# Mutations in a minibinder against a bacterial tautomerase

Target, a bacterial tautomerase: MPIVTIKITGDEESPSTESKKQLISKITNVIGEVLHKNTHNLCVIIEEVPMDSYGIGGVTVRELRRRK

Starting binder: SKPEKLADRLADLFIKEYPDRVKKYAPNGPEDFKILKKALKAVLLKAILQEGMSEKELIKNQAHIMATAKIAFLTMKKMGMSSEDVDIKVKDS

Computed backbone of the complex, before any changes:
């Protein structure tokens, strides 16, 4: 059973409910079309990670945004 | 680095070898193509460094890699996010 997990930045970068809804639908189509999988039981998780808890190269995403 | 060079080469190979598939995944012209290529390189590099996949294994699993790259592309486009702000995991059963 395929599972798709997506981690994105949250807080002020949190996408709208409608954007998340459309993304889940499009991902489901990709799995069915490209991997030829039955998608009836496909689990798609969009996890929003707080910008203060998301680190890249030892620096939080919040700080990276402030540096331009 | 050796992993970054391999990821670059395979991204170019996958794009060059399957142009119809790339056109389907990046339908809105050169800008989409650049984003898709960036997503594909990131997925390949992750597979090398985190999963320890060889070049032969990467080619064998091309469909899975391309699906993951398309998902990354869609996430970046729909959410307005860069590749470093998105992590995609597709797990087959």
């Amino acid at each position: 059973m395929p599972i798709v997990t997506i981690k994105i930045t949250g807080d002020e970068e949190s996408p709208s409910t409608e954007s998340k809804k459309q993304l889940i639908s499009k991902i489901t189509n990709v799995i069915g079309e490209v991997l030829h999988k039955n998608t009836h039981n496909l689990c798609v998780i969009i996890e929003e990670v707080p910008m203060d808890s998301y680190g890249i190269g030892g620096v939080t995403v919040r700080e990276l945004r402030r540096r331009k | 680095s050796k992993p970054e060079k391999l990821a670059d080469r395979l991204a170019d190979l996958f794009i060059k070898e399957y142009p119809d598939r790339v056109k389907k995944y990046a339908p809105n012209g050169p800008e989409d193509f650049k984003i898709l290529k960036k997503a594909l390189k990131a997925v390949l590099l992750k597979a090398i460094l985190q999963e320890g996949m060889s070049e032969k294994e990467l080619i064998k699993n091309q469909a899975h890699i391309m699906a993951t790259a398309k998902i990354a592309f869609l996430t970046m486009k729909k959410m307005g996010m860069s590749s470093e702000d998105v992590d995609i995991k597709v797990k087959d059963s």

All structures and binding outcomes described here are computed predictions, not measurements.

Design 1. V86D replaces a valine in the binder's strand that rests against target Ile8. The design scores below the starting binder, which remains the working design. The model cannot place the mutant on the target with confidence, so its contacts are unknown. A charged carboxylate is probably a poor substitute for a nonpolar group beside an isoleucine.

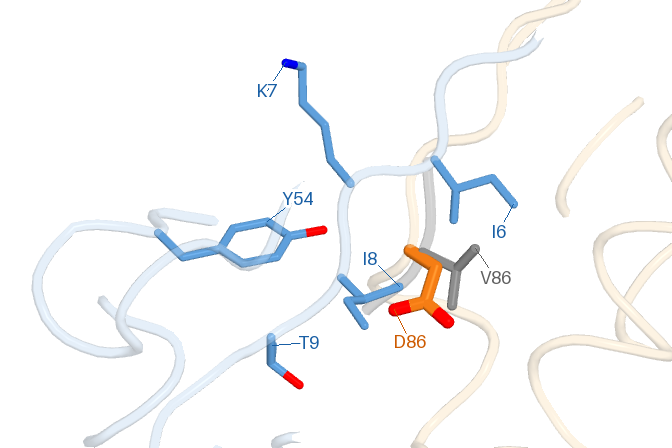
V86D, with the old side chain in gray, the new one in orange, and target Ile6, Lys7, Ile8, Thr9 and Tyr54 in blue. These views use one predicted model apiece and draw its polar contacts as dashes; the description keeps to bonds found in a majority of the models.

Design 2. D85P alters a binder loop aspartate that forms a salt bridge with target Arg65, makes a backbone hydrogen bond to Tyr54 and lies near the similarly charged Glu13. Predicted affinity is essentially unchanged, and the mutation is not kept. Proline retains the bond to target Tyr54 and meets Ile56. This contact and the relief of repulsion may offset the lost salt bridge.

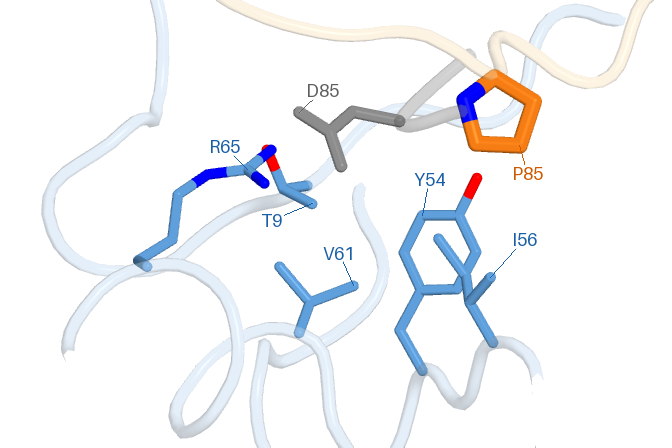
D85P near target Thr9, Tyr54, Ile56, Val61 and Arg65.

Design 3. In binder helix 4, A67K changes an alanine that sits against target Val34 and Leu35. The mutation is computed to be unfavorable and is dropped. No reliable arrangement of the complex emerges. A long, charged side chain presumably fits badly where a methyl group meets these hydrophobic residues.

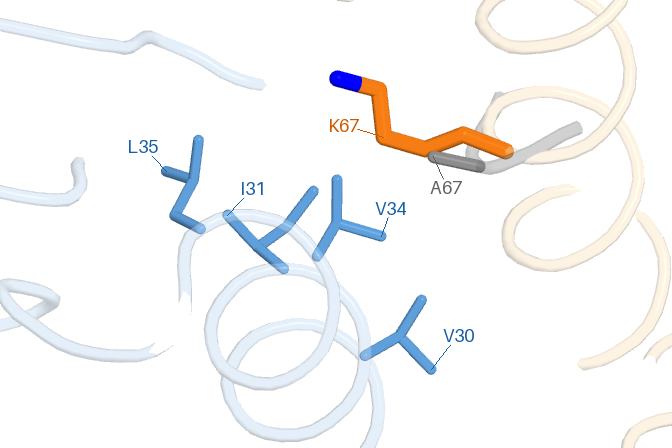
A67K beside target Val30, Ile31, Val34 and Leu35.

Design 4. E31A removes a glutamate in binder helix 3 that has no consistent contact with the target. The design scores about level with the working design, which stands. Alanine makes no lasting contact either, suggesting that this side chain contributes little to the interface.

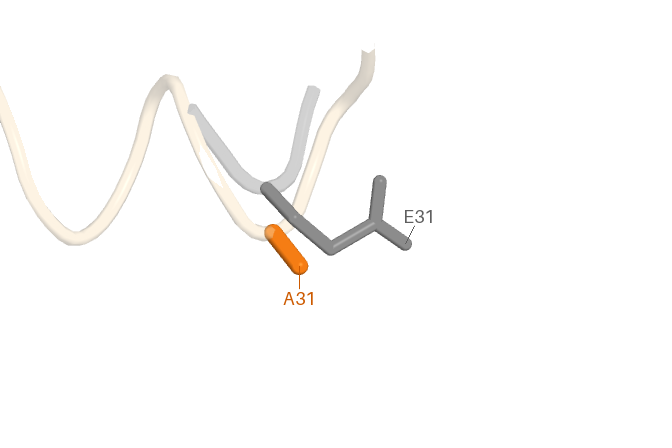
E31A, with no target residue close enough to be drawn.

Design 5. M79F exchanges a methionine in binder helix 4 that lies among target Pro15, Ser19, Lys20 and Leu23. Predicted affinity increases greatly, and this becomes the working design. Phenylalanine keeps those neighbors and also reaches Ile8 on a target strand. Its broad, rigid ring probably fills the space between strand and helix better than a flexible methionine. Contacts also shift in binder helix 2, where Tyr18 meets target Val34 and Tyr25 leaves it for target Lys26 and Asn29.

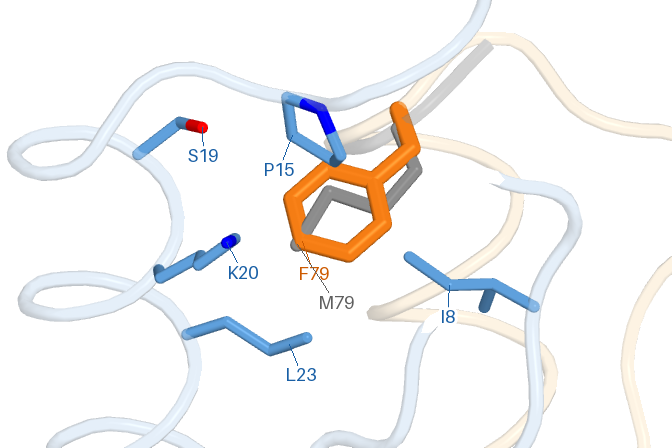
M79F among target Ile8, Pro15, Ser19, Lys20 and Leu23.

Design 6. In binder helix 2, R21L replaces an arginine that makes a backbone hydrogen bond to target Glu33. By the model, the mutant is more likely to bind, and the mutation is carried forward. Leucine settles against target Val30 and Val34, a nonpolar stretch of helix that likely suits it better than arginine. Binder Lys24 also gains a salt bridge with target Glu33, while binder Tyr18 loses contact with target Val34.

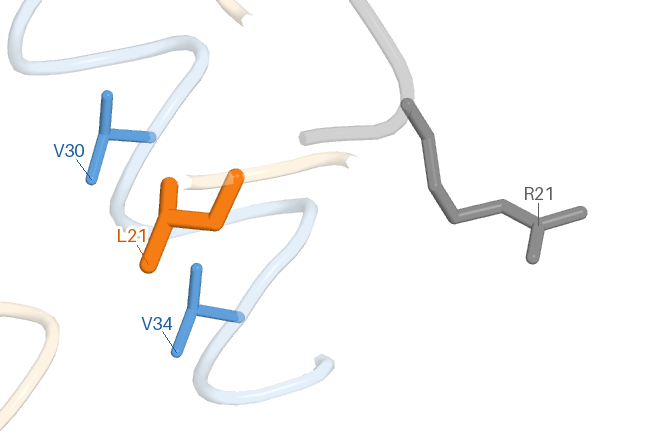
R21L beside target Val30 and Val34, with the old binder laid onto the new pose.

Design 7. F79A removes the binder ring that contacts target Ile8, Pro15, Ser19, Lys20 and Leu23. The result scores far below the working design and is set aside. Of these target residues, alanine reaches only Pro15, and binder Thr75 also loses target Leu23. A methyl group probably leaves most of the pocket empty.

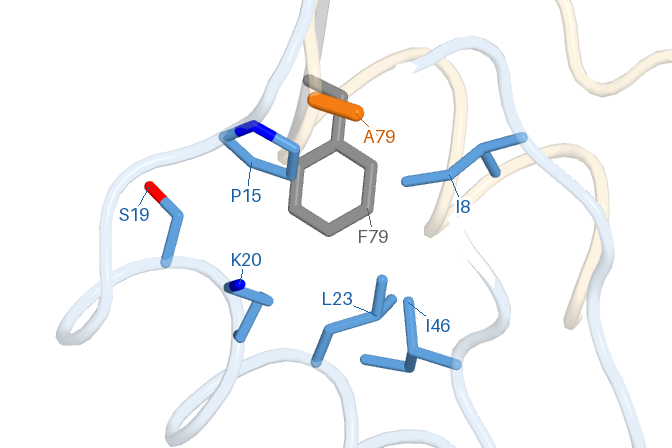
F79A with target Ile8, Pro15, Ser19, Lys20, Leu23 and Ile46.

Design 8. L21W puts tryptophan in place of the binder leucine lying on target Val30 and Val34. Predicted affinity decreases, so leucine stays. Tryptophan finds no persistent contact with the target. Hydrophobicity alone therefore seems insufficient here, and the indole may be too bulky to sit where leucine does.

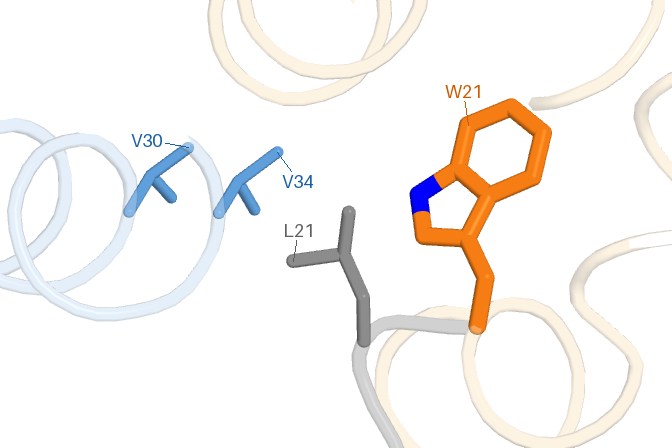
L21W next to target Val30 and Val34.

Design 9. F79R introduces arginine where binder Phe79 is surrounded by target Ile8, Pro15, Ser19, Lys20 and Leu23. The model finds this design much less likely to bind, and phenylalanine is retained. The binder's placement becomes too uncertain to assign contacts. Arginine is large, but burying its charge in a mostly nonpolar site near target Lys20 is probably costly.

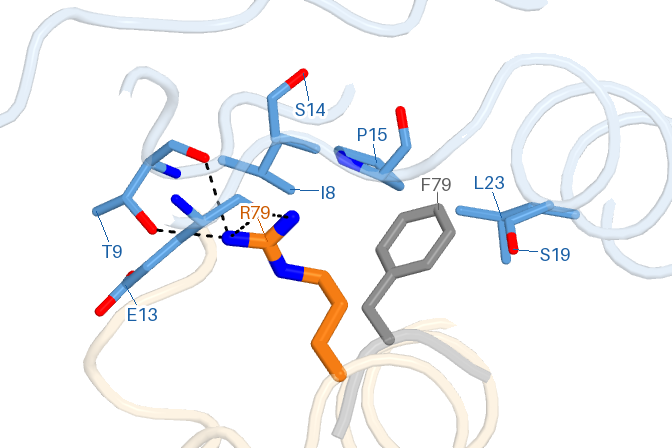
F79R with nearby target residues, including Ile8, Glu13, Pro15, Ser19 and Leu23.

Design 10. F79V substitutes valine for the same binder phenylalanine, which spans target Ile8, Pro15, Ser19, Lys20 and Leu23. The design scores below the working design and is not adopted. Valine touches only target Pro15, and binder Glu84 loses its backbone hydrogen bond to target Tyr54. Although nonpolar, valine appears too short to bridge the pocket. Its extra bulk may explain why the penalty is milder than with alanine.

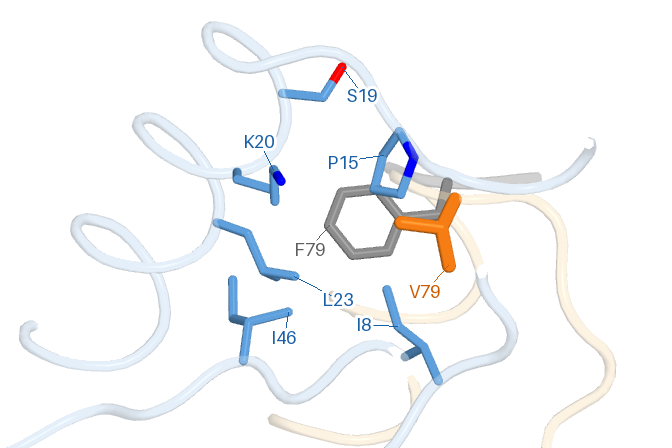
F79V amid target Ile8, Pro15, Ser19, Lys20, Leu23 and Ile46.

Design 11. A63E and T75S are made together in binder helix 4, where Ala63 only grazes target Val34 and Leu35, and Thr75 leans on target Leu23. The pair is computed to be strongly unfavorable, and neither mutation is kept. The model gives no dependable bound structure. Glutamate may bring charge too near a hydrophobic patch, and serine lacks a methyl group that may aid packing, but the two effects cannot be separated.

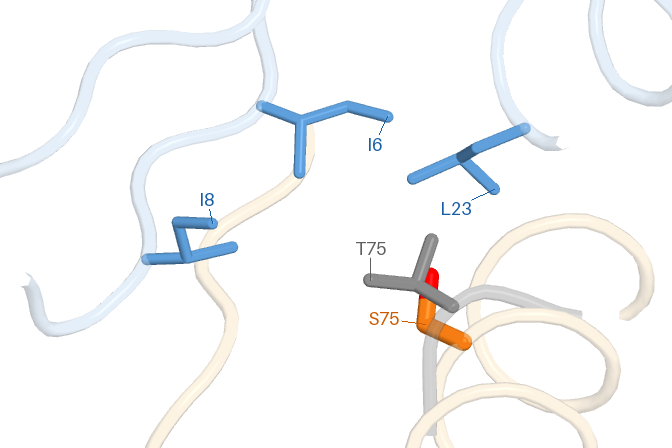
T75S near target Ile6, Ile8 and Leu23.

Design 12. In the binder's strand, I88S replaces an isoleucine that lies against target Ile6. Predicted affinity decreases, leaving the working design as it is. Serine only brushes target Thr5 and Ile6. The small polar side chain probably gives up hydrophobic packing between the paired strands, which a new contact between binder Val90 and target Ile31 does not appear to make up for.

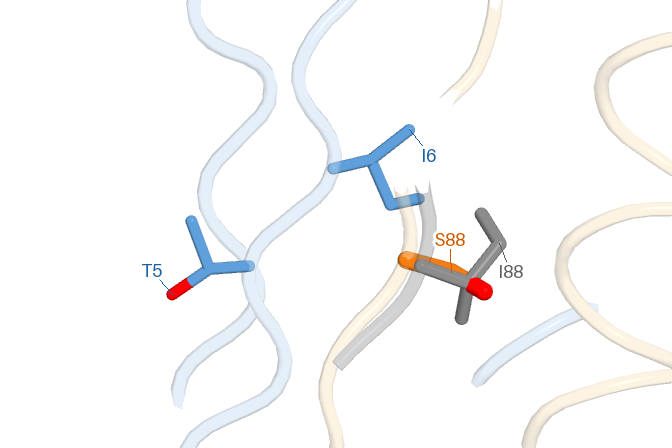
I88S opposite target Thr5 and Ile6.

Design 13. F79S is combined with D87S. Binder Phe79 occupies the pocket of target Ile8, Pro15, Ser19, Lys20 and Leu23, while binder Asp87 pairs backbone to backbone with target Lys7. This design scores far below the working design, and both mutations are discarded. Ser79 makes only glancing contact with target Glu13 and Pro15, and Ser87 skims target Thr5 without the backbone bond. Given the other variants at binder position 79, losing the ring could suffice, although the share due to D87S is unknown.

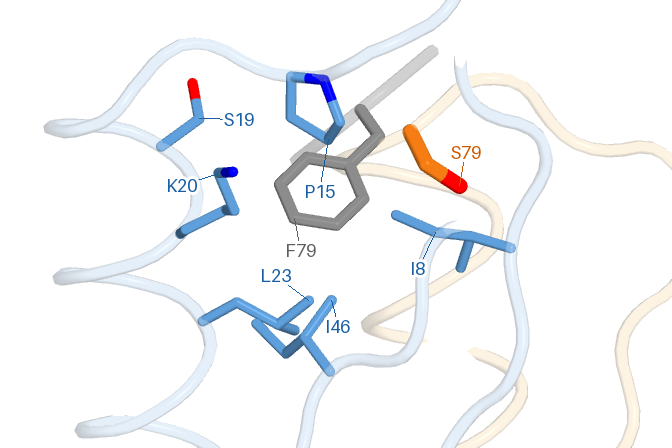
F79S with target Ile8, Pro15, Ser19, Lys20, Leu23 and Ile46.

Design 14. K78I changes a lysine in binder helix 4 that touches target Ser19, hydrogen bonds to Gln22 and sits near the positive charge of Lys26. The mutation is computed to be favorable and joins the working design. Isoleucine rests on target Ser19 and Leu23, and binder Phe79 now also reaches target Ile46. Added nonpolar contact and the removal of charge repulsion probably outweigh the lost hydrogen bond.

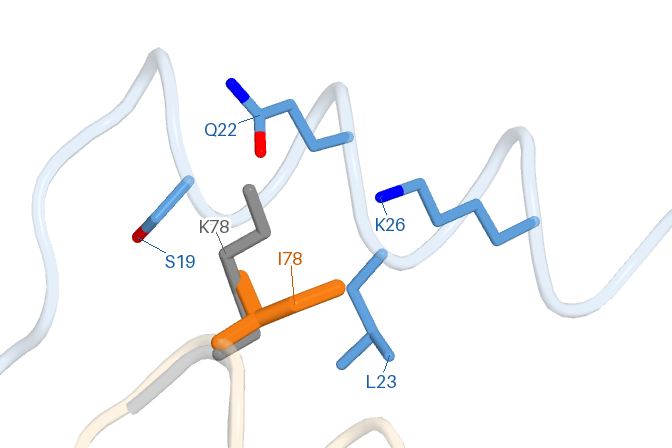
K78I beside target Ser19, Gln22, Leu23 and Lys26.

Design 15. K89T replaces a lysine in the binder's strand whose backbone is hydrogen bonded to that of target Thr5. By the model, the mutant is about as likely to bind as the working design, which is retained. Threonine makes the same bond. Because this interaction uses main-chain atoms, either side chain can probably serve.

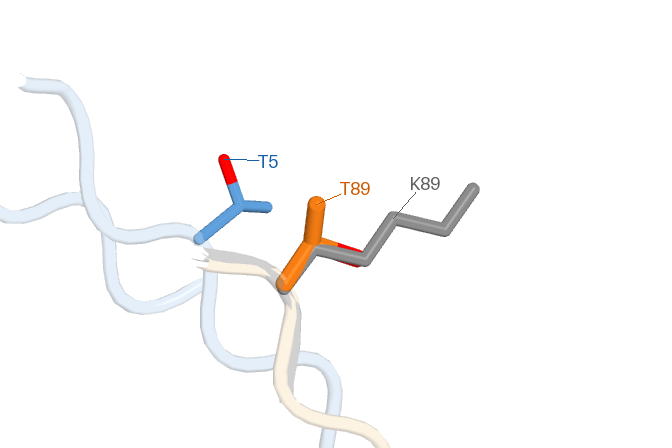
K89T opposite target Thr5.

Design 16. K70L and I88V alter a lysine in binder helix 4 that contacts target Val30 and an isoleucine in the binder's strand that contacts target Ile6. The combination scores above the working design and takes its place. Each new residue keeps its predecessor's partner. Binder Tyr25 and Ile71 gain contact with target Val30 as binder Leu21 loses it, and the tyrosine's hydrogen bond moves from target Asn29 to Glu33. Leucine may suit the nonpolar surface better than lysine, while valine preserves hydrophobic strand packing, but neither mutation can be credited alone.

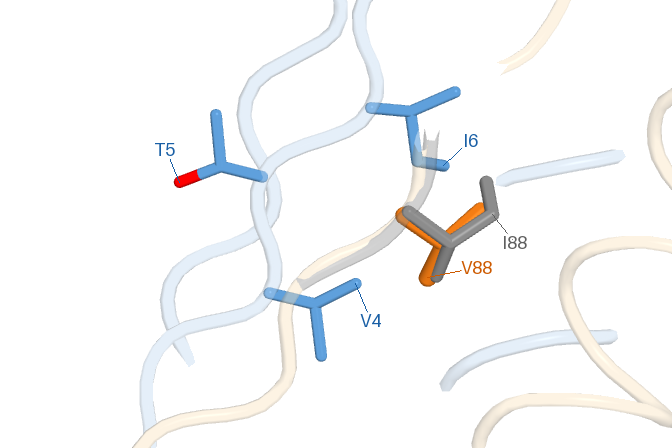
I88V alongside target Val4, Thr5 and Ile6.

Design 17. I71W enlarges an isoleucine in binder helix 4 that lies between target strand residues Val4 and Ile6 and target helix residues Ile27, Val30 and Ile31. Predicted affinity decreases sharply, and the mutation is rejected. Tryptophan keeps these contacts except Ile6 and hydrogen bonds to the backbone of target Ile27, while binder Val90 loses target Val4. The large ring may crowd the neighboring strands, though these modest contact changes do not fully explain so large a drop.

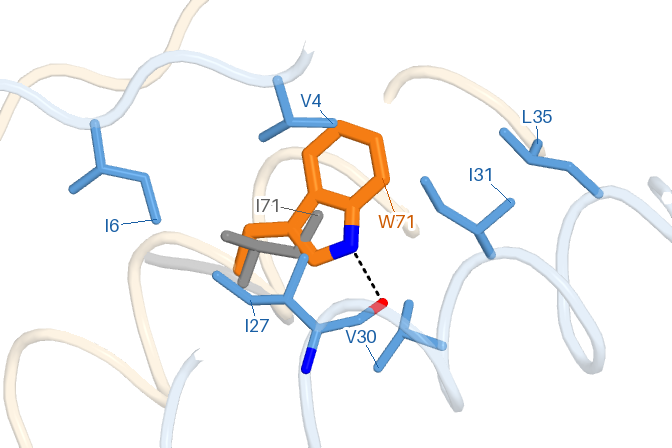
I71W among target Val4, Ile6, Ile27, Val30, Ile31 and Leu35.

The best design overall is design 16, which carries R21L, K70L, K78I, M79F and I88V. It scores far above the starting binder, and its interface is predicted with confidence.

Final binder: SKPEKLADRLADLFIKEYPDLVKKYAPNGPEDFKILKKALKAVLLKAILQEGMSEKELIKNQAHIMATALIAFLTMKIFGMSSEDVDVKVKDS

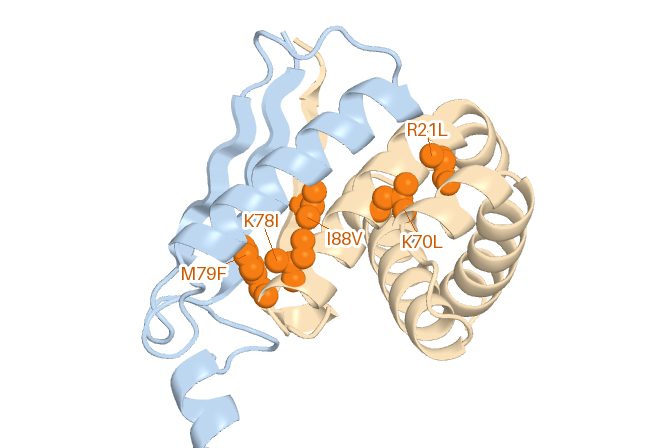
The final complex, with the target in pale blue, the binder in pale orange and the side chains that differ from the start as orange spheres.

The predictions favor a binder that lays a hydrophobic helix along the target's helix and adjacent strand, with each side chain sized to its site. The clearest preference is for phenylalanine at binder position 79, in the pocket lined by target Ile8, Pro15, Ser19, Lys20, Leu23 and Ile46. Medium-sized aliphatic residues are favored elsewhere on the binder: isoleucine at 71 between the target's strand and helix, isoleucine at 78 beside target Leu23 and Lys26, and leucine at 21 against target Val34. Alanine is preferred to lysine at binder position 67, while binder Leu70 and Val88 are supported only as a pair.

The favored design also pairs its strand with the target's, through backbone bonds from binder positions 87, 89 and 91 to target Lys7, Thr5 and Ile3. Nonpolar side chains are preferred at binder positions 86 and 88. Binder Lys24 and Tyr25 add polar contacts to target Glu33, though neither is tested directly, and binder positions 31, 85 and 89 tolerate the substitutions tried.

The predictions disfavor charged or small polar residues at the hydrophobic contacts, short side chains at binder position 79, and tryptophan at binder positions 21 and 71.